Sequence variants of a nanobody against a bacterial DUF3052 domain-containing protein

Target, a bacterial DUF3052 domain-containing protein: MVAGYSGTSLAKKLGVKDAQRTWRYAMPVMVAEEIAQCGVSPTLFEAPAPGLEMAHLFVTRRQELAKMLAELRVLLASDGMIWVSWPKKAAKIPTEVSEDIVRAEALPLGLVDIKVCAVDETWSGLKLVVRRSERSQK

Starting nanobody (both chains numbered sequentially): QLQLVESGGGLVQAGGSMRLSCAASGTSSDLLLGWHRQAPGKQRELVAKILRGVTNYDDSVKGRFTISRDNTKNTVYLQMNSLKVEDTAVYYCAARRLGSYPKTYWGQGTQVTVSS

Backbone model:
Amino acid sequence: MVAGYSGTSLAKKLGVKDAQRTWRYAMPVMVAEEIAQCGVSPTLFEAPAPGLEMAHLFVTRRQELAKMLAELRVLLASDGMIWVSWPKKAAKIPTEVSEDIVRAEALPLGLVDIKVCAVDETWSGLKLVVRRSERSQK
Amino acid sequence: QLQLVESGGGLVQAGGSMRLSCAASGTSSDLLLGWHRQAPGKQRELVAKILRGVTNYDDSVKGRFTISRDNTKNTVYLQMNSLKVEDTAVYYCAARRLGSYPKTYWGQGTQVTVSS
Repeated sequence: MVAGYSGTSLAKKLGVKDAQRTWRYAMPVMVAEEIAQCGVSPTLFEAPAPGLEMAHLFVTRRQELAKMLAELRVLLASDGMIWVSWPKKAAKIPTEVSEDIVRAEALPLGLVDIKVCAVDETWSGLKLVVRRSERSQK
Repeated sequence: QLQLVESGGGLVQAGGSMRLSCAASGTSSDLLLGWHRQAPGKQRELVAKILRGVTNYDDSVKGRFTISRDNTKNTVYLQMNSLKVEDTAVYYCAARRLGSYPKTYWGQGTQVTVSS
């Protein structure tokens, strides 16, 4: 069963591409399997690396989120993206992270949100990119 | 107003080492600090940058150069080892404020010349 009701595959919703330089933190197995079933093959890194085009973080603790966003701000390609996922309220999983908390940690780093979606029945997602005015600077 | 003052440049023989320093007057916890260089006839390019202890290096200098920051002195350093003639350039300290009001501050530059 595909999460969401748009008819759009999860890989397409998230912007996953073949050969995309990608790091995933704590991604649930079922989410990874659903993306793989879409027929895309990103290049998965085991740790944050310079020139990442995509990172997807599954987080419930604010301090951990803040640390990883600062790290990615240094390492992310200027046209790359970061997806941050946190548990929906209905999932009843303890979490410090919400949409507003993600914005509060991202905006001081020059990361702006451009899209929200459900990743699956449990996880929400917010897409972050480097502020356009900062992308021309290395 | 943030001001950046570089020091430590000069002439060095290929294979040698040199340490650049950049003192930043003014304070901000959101600064992305770095070193850039501009060789004659070329565009200014990133050498290394640091934010909250996280570093990123241009491929041409990885393993030879190390950027570090002394938070107590508000000073960023570039340790340059195994220098090559192609490292010859004017080296600029940069401080970049991130967020809603981004701005990049540059030092005046310090010449590094690597002789063969």

All structures and binding effects described here were predicted computationally, and none was measured.

Leu98Tyr + Gly99Trp, in CDR3, was predicted to render the binder far less potent than the starting design, which remained the reference. Binder Leu98 had rested against target Arg73 and Leu109, and the Gly99 backbone had hydrogen-bonded to target Arg131. The variant could not be placed reliably on the target. Two aromatic rings may have crowded this site, although their effects were not separated.

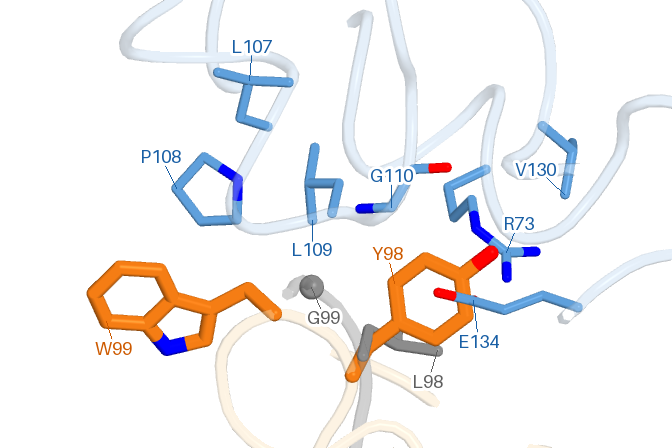
Leu98Tyr + Gly99Trp overlaid on the reference pose, with old side chains in gray, new ones in orange and target residues, including Arg73, Pro108 and Leu109, in blue. Here and below, any dashes link polar atoms that lie close in one sampled model; only those that persist from model to model count as bonds in the text.

With Val54Met + Gly99Ile on the binder, predicted affinity decreased sharply relative to the reference. Val54, in CDR2, had contacted the helical target residues Glu71 and Val74. No dependable pose emerged. A branched side chain at position 99 could have disturbed the backbone hydrogen bond to target Arg131, but methionine may also have contributed.

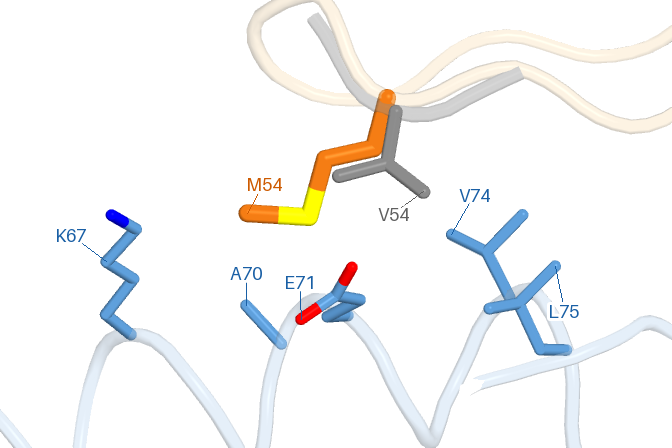
Val54Met overlaid on the reference pose, beside target Lys67, Glu71 and Val74.

The Gly99Ala mutant was classified as affinity-reducing in the predictions. Adding a single methyl group left the binding mode uncertain. This suggested that the loop needed the small size or backbone freedom of glycine to approach target Arg131.

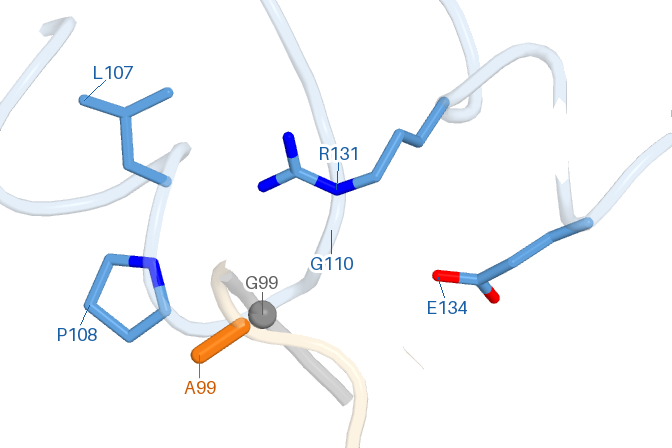
Gly99Ala with target Pro108, Gly110 and Arg131.

Against the reference, Asn56Tyr + Arg96Glu gave weaker computed binding. Asn56, in CDR2, had touched target Val74 and hydrogen-bonded to its backbone, while Arg96, in CDR3, had hydrogen-bonded to target Gln137 and the Lys138 backbone. The variant had no well-defined pose, and the loss could have arisen at either polar anchor.

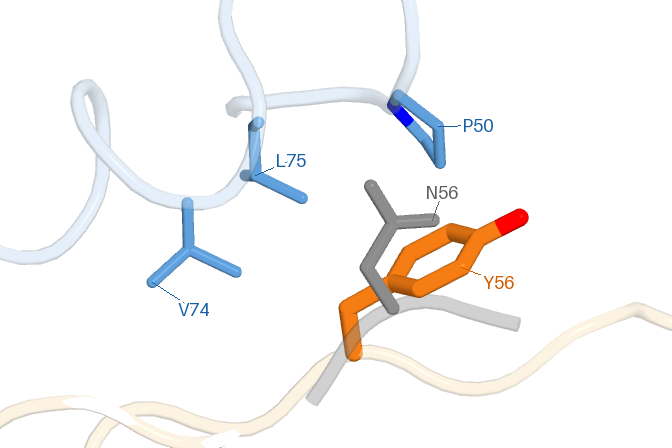
Asn56Tyr with target Pro50, Val74 and Leu75.

Ser100Pro rendered the binder more potent in the model, and this variant became the reference. The CDR3 serine had only grazed target Arg131, and proline brushed both Arg131 and Leu107. Such light contacts hardly explained the gain, but proline restricts the backbone and may have favored the bound shape of the loop.

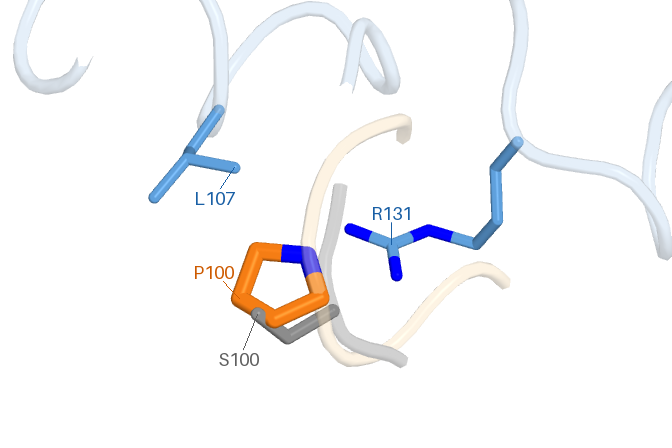
Ser100Pro with target Leu107 and Arg131.

When Arg96Glu was introduced alone, predicted affinity decreased relative to the new reference. The binder arginine had lain near the like-charged target Arg73, so charge reversal could in principle have relieved a repulsion. However, the complex became poorly defined, suggesting that the hydrogen bonds to target Gln137 and Lys138 were worth more than that relief.

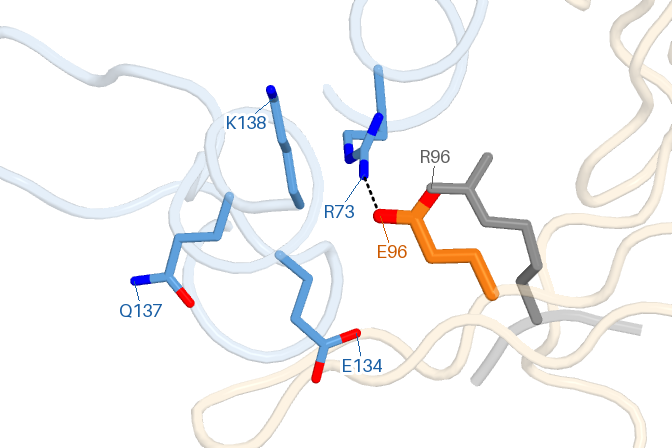
Arg96Glu with target Arg73, Glu134, Gln137 and Lys138.

Leu51Val, in CDR2, was predicted to be strongly affinity-reducing. Leucine had made a hydrophobic contact with target Val74, and the variant lacked a reliable bound position. Valine is also hydrophobic, but it is shorter and branches nearer the backbone, so it probably could not fill the same space.

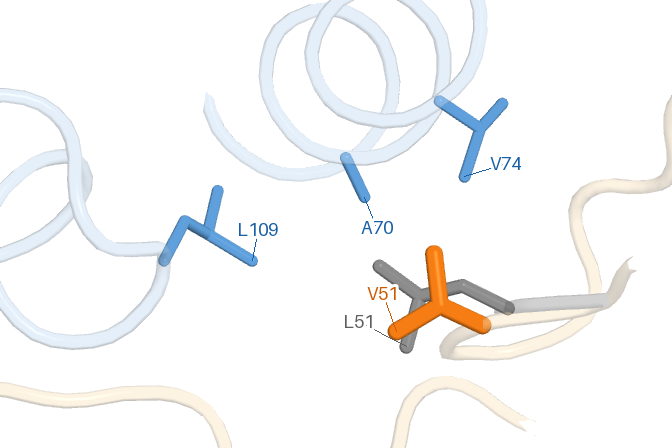
Leu51Val with target Ala70, Val74 and Leu109.

Compared with the reference, Lys49Trp was modelled as a much weaker binder. The CDR2 lysine had lain against target Val74, and no convincing complex was obtained with tryptophan. A broad, rigid ring may not have fitted where a slender, flexible chain had.

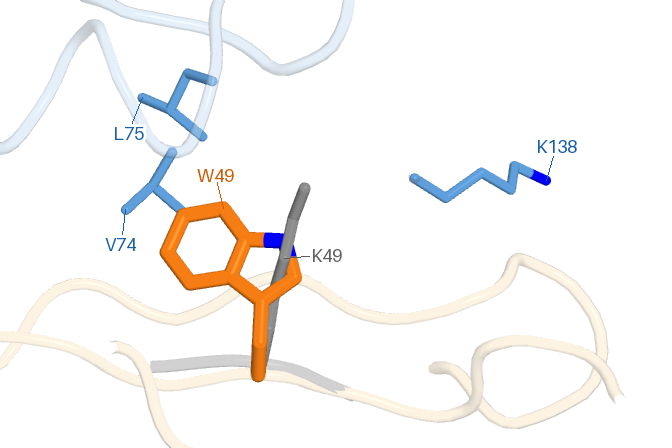
Lys49Trp overlaid on the reference pose, beside target Val74, Leu75 and Lys138.

Leu32Phe left the binder's predicted potency about the same and was not retained. The CDR1 leucine had made no persistent target contact, whereas phenylalanine reached target Arg73 and Val74. Meanwhile, binder Arg96 lost its hydrogen bond and packing with target Gln137, which may have cancelled the benefit.

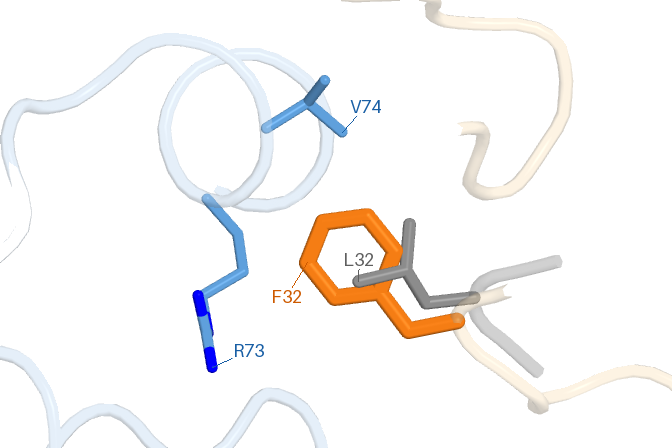
Leu32Phe with target Arg73 and Val74.

With Leu51Asn + Gly99Pro, computed affinity fell far below that of the reference. Binder Leu51 had contacted target Val74, and the Gly99 backbone had hydrogen-bonded to target Arg131 and, in this reference, the Pro108 backbone. The variant's pose was unresolved. Asparagine put a polar group at a hydrophobic contact, and proline removed a backbone hydrogen-bond donor, so either could have been responsible.

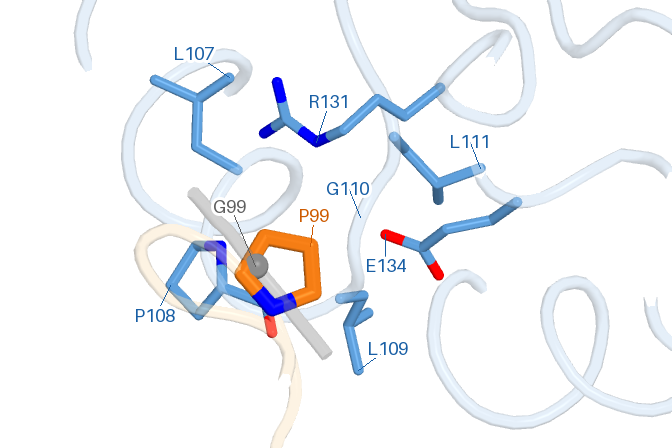
Gly99Pro overlaid on the reference pose, beside target Pro108, Leu109 and Arg131.

The predictions classified Gly99Arg as strongly affinity-reducing. Glycine had formed backbone hydrogen bonds with target Pro108 and Arg131, but the variant found no credible pose. Repulsion from Arg131 was possible, although the earlier loss with uncharged alanine pointed to a more general restriction on space or backbone shape.

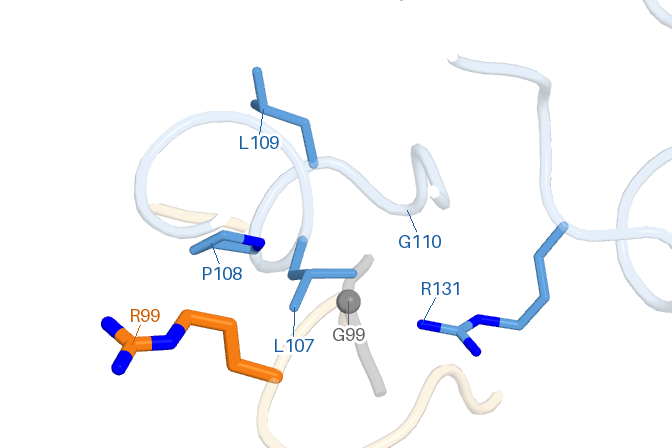
Gly99Arg with target Pro108, Gly110 and Arg131.

Relative to the reference, Leu32Asp had far weaker predicted binding. Leucine had no stable target contact to lose, and the variant could not be positioned with confidence, so the contacts offered no explanation. Since phenylalanine was tolerated, a charge may have disturbed a nonpolar environment supporting the binder's loops.

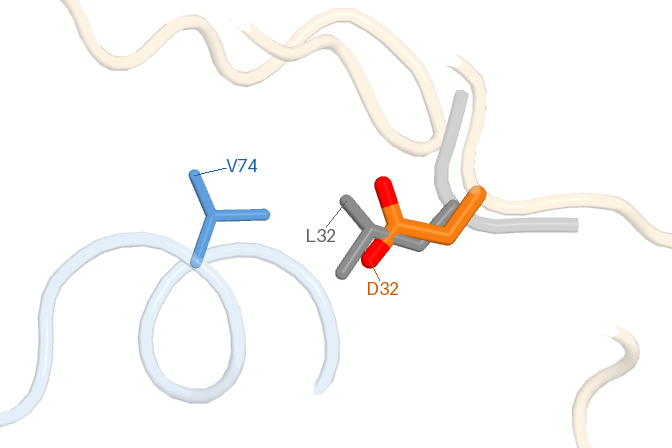
Leu32Asp overlaid on the reference pose, beside target Val74.

Val54Ala was predicted to make the binder more potent and joined Ser100Pro in the reference. Valine had contacted target Glu71, Val74 and Leu75, of which alanine kept only Glu71, while binder Leu51 gained a contact with target Arg73. Removing the branch next to the backbone may have let CDR2 settle better against the helix.

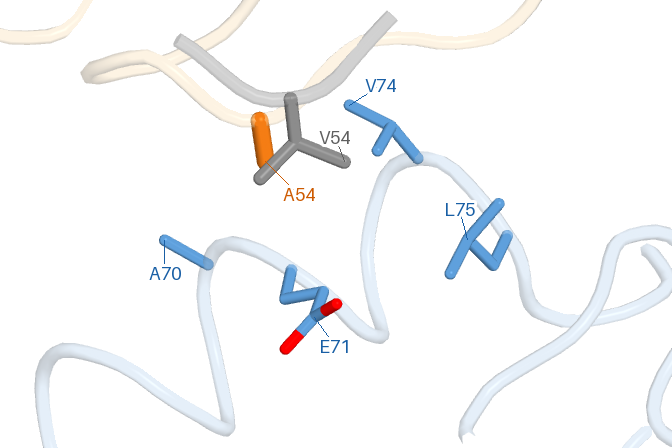
Val54Ala with target Ala70, Glu71, Val74 and Leu75.

With Ser28Ile + Ala54Phe on the binder, modelled affinity increased, and both mutations entered the reference. Where alanine had touched only target Glu71, phenylalanine also covered Lys67 and Ala70, although binder Pro102 lost its contact with target Glu134. Position 28, in CDR1, made no lasting target contact before or after. The ring's broader packing was a plausible source of the gain, but neither mutation was tested alone.

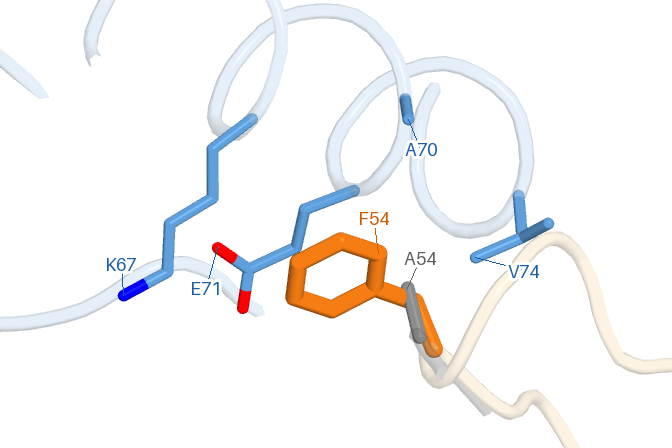
Ala54Phe with target Lys67, Ala70, Glu71 and Val74.

Arg96Glu, tested on this reference, was classified as affinity-reducing by prediction. Glutamate removed the like-charge pairing with target Arg73 but created another with target Glu134. The hydrogen bond and packing with target Gln137 disappeared, as did a contact between binder framework residue Leu46 and target Lys138. Arginine thus appeared better suited to this patch of mixed charge.

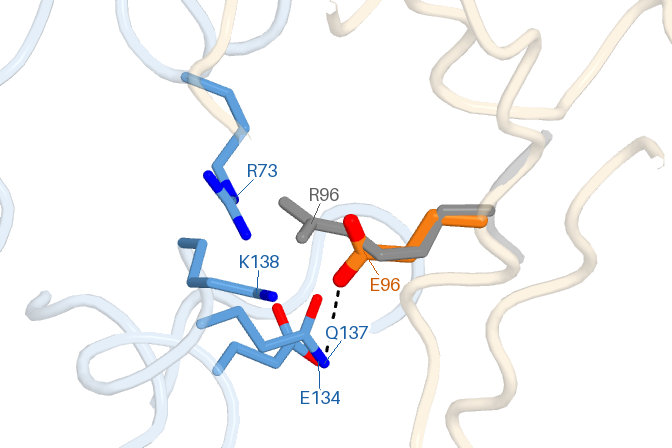
Arg96Glu beside target Arg73, Glu134, Gln137 and Lys138.

Thr104Tyr was roughly equivalent to the reference in predicted binding and was not carried forward. The CDR3 threonine had only skimmed target Gln137, whereas tyrosine lay against it. Binder Arg96 lost its hydrogen bond to that same residue, so one interaction seemed to have been traded for another.

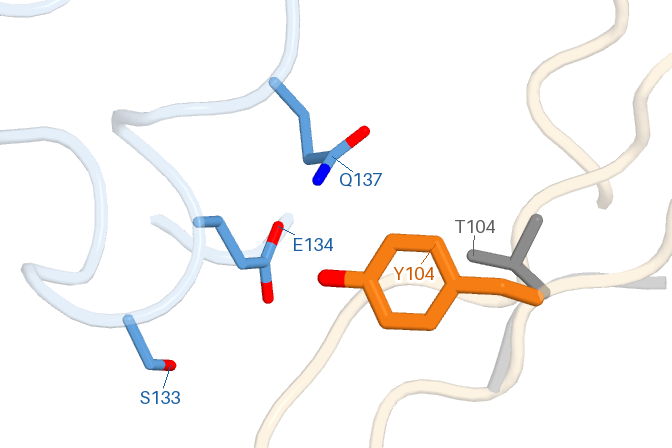
Thr104Tyr with target Ser133, Glu134 and Gln137.

The best design overall differed from the start by Ser28Ile + Val54Phe + Ser100Pro. It had a confidently modelled interface and was predicted to bind far more strongly than the starting nanobody.

Final sequence: QLQLVESGGGLVQAGGSMRLSCAASGTISDLLLGWHRQAPGKQRELVAKILRGFTNYDDSVKGRFTISRDNTKNTVYLQMNSLKVEDTAVYYCAARRLGPYPKTYWGQGTQVTVSS

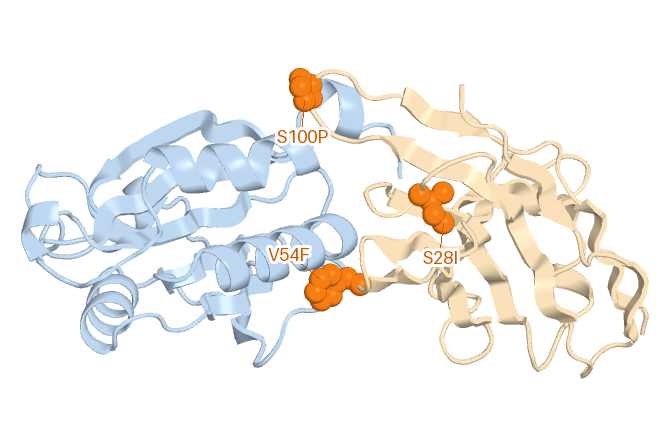
The final complex, with the target in pale blue, the binder in pale orange and the side chains that differ from the start as orange spheres.

Overall, the predictions favored a binder that covered the target helix from Lys67 to Leu75 with CDR2. Target Val74 was central, meeting the flexible Lys49, the hydrophobic Leu51 and the hydrogen-bonding Asn56 of the binder, while binder Arg52 rested on target Ala70. At binder position 54, alanine was preferred to valine, and phenylalanine, together with Ile28, fared best. In CDR3, the favored arrangement had Arg96 bonding to target Gln137, Leu98 against target Arg73 and Leu109, Gly99 presenting its backbone to target Arg131, and proline at position 100.

The predictions disfavored replacing binder Gly99, shortening Leu51, putting tryptophan at position 49, or introducing an acidic residue at position 32 or 96. Evidence for keeping Asn56 and Leu98 was less direct, since each was changed only alongside another mutation. Aromatic rings at positions 32 and 104 added contacts while Arg96 lost its hydrogen bond to target Gln137, and brought no net predicted gain.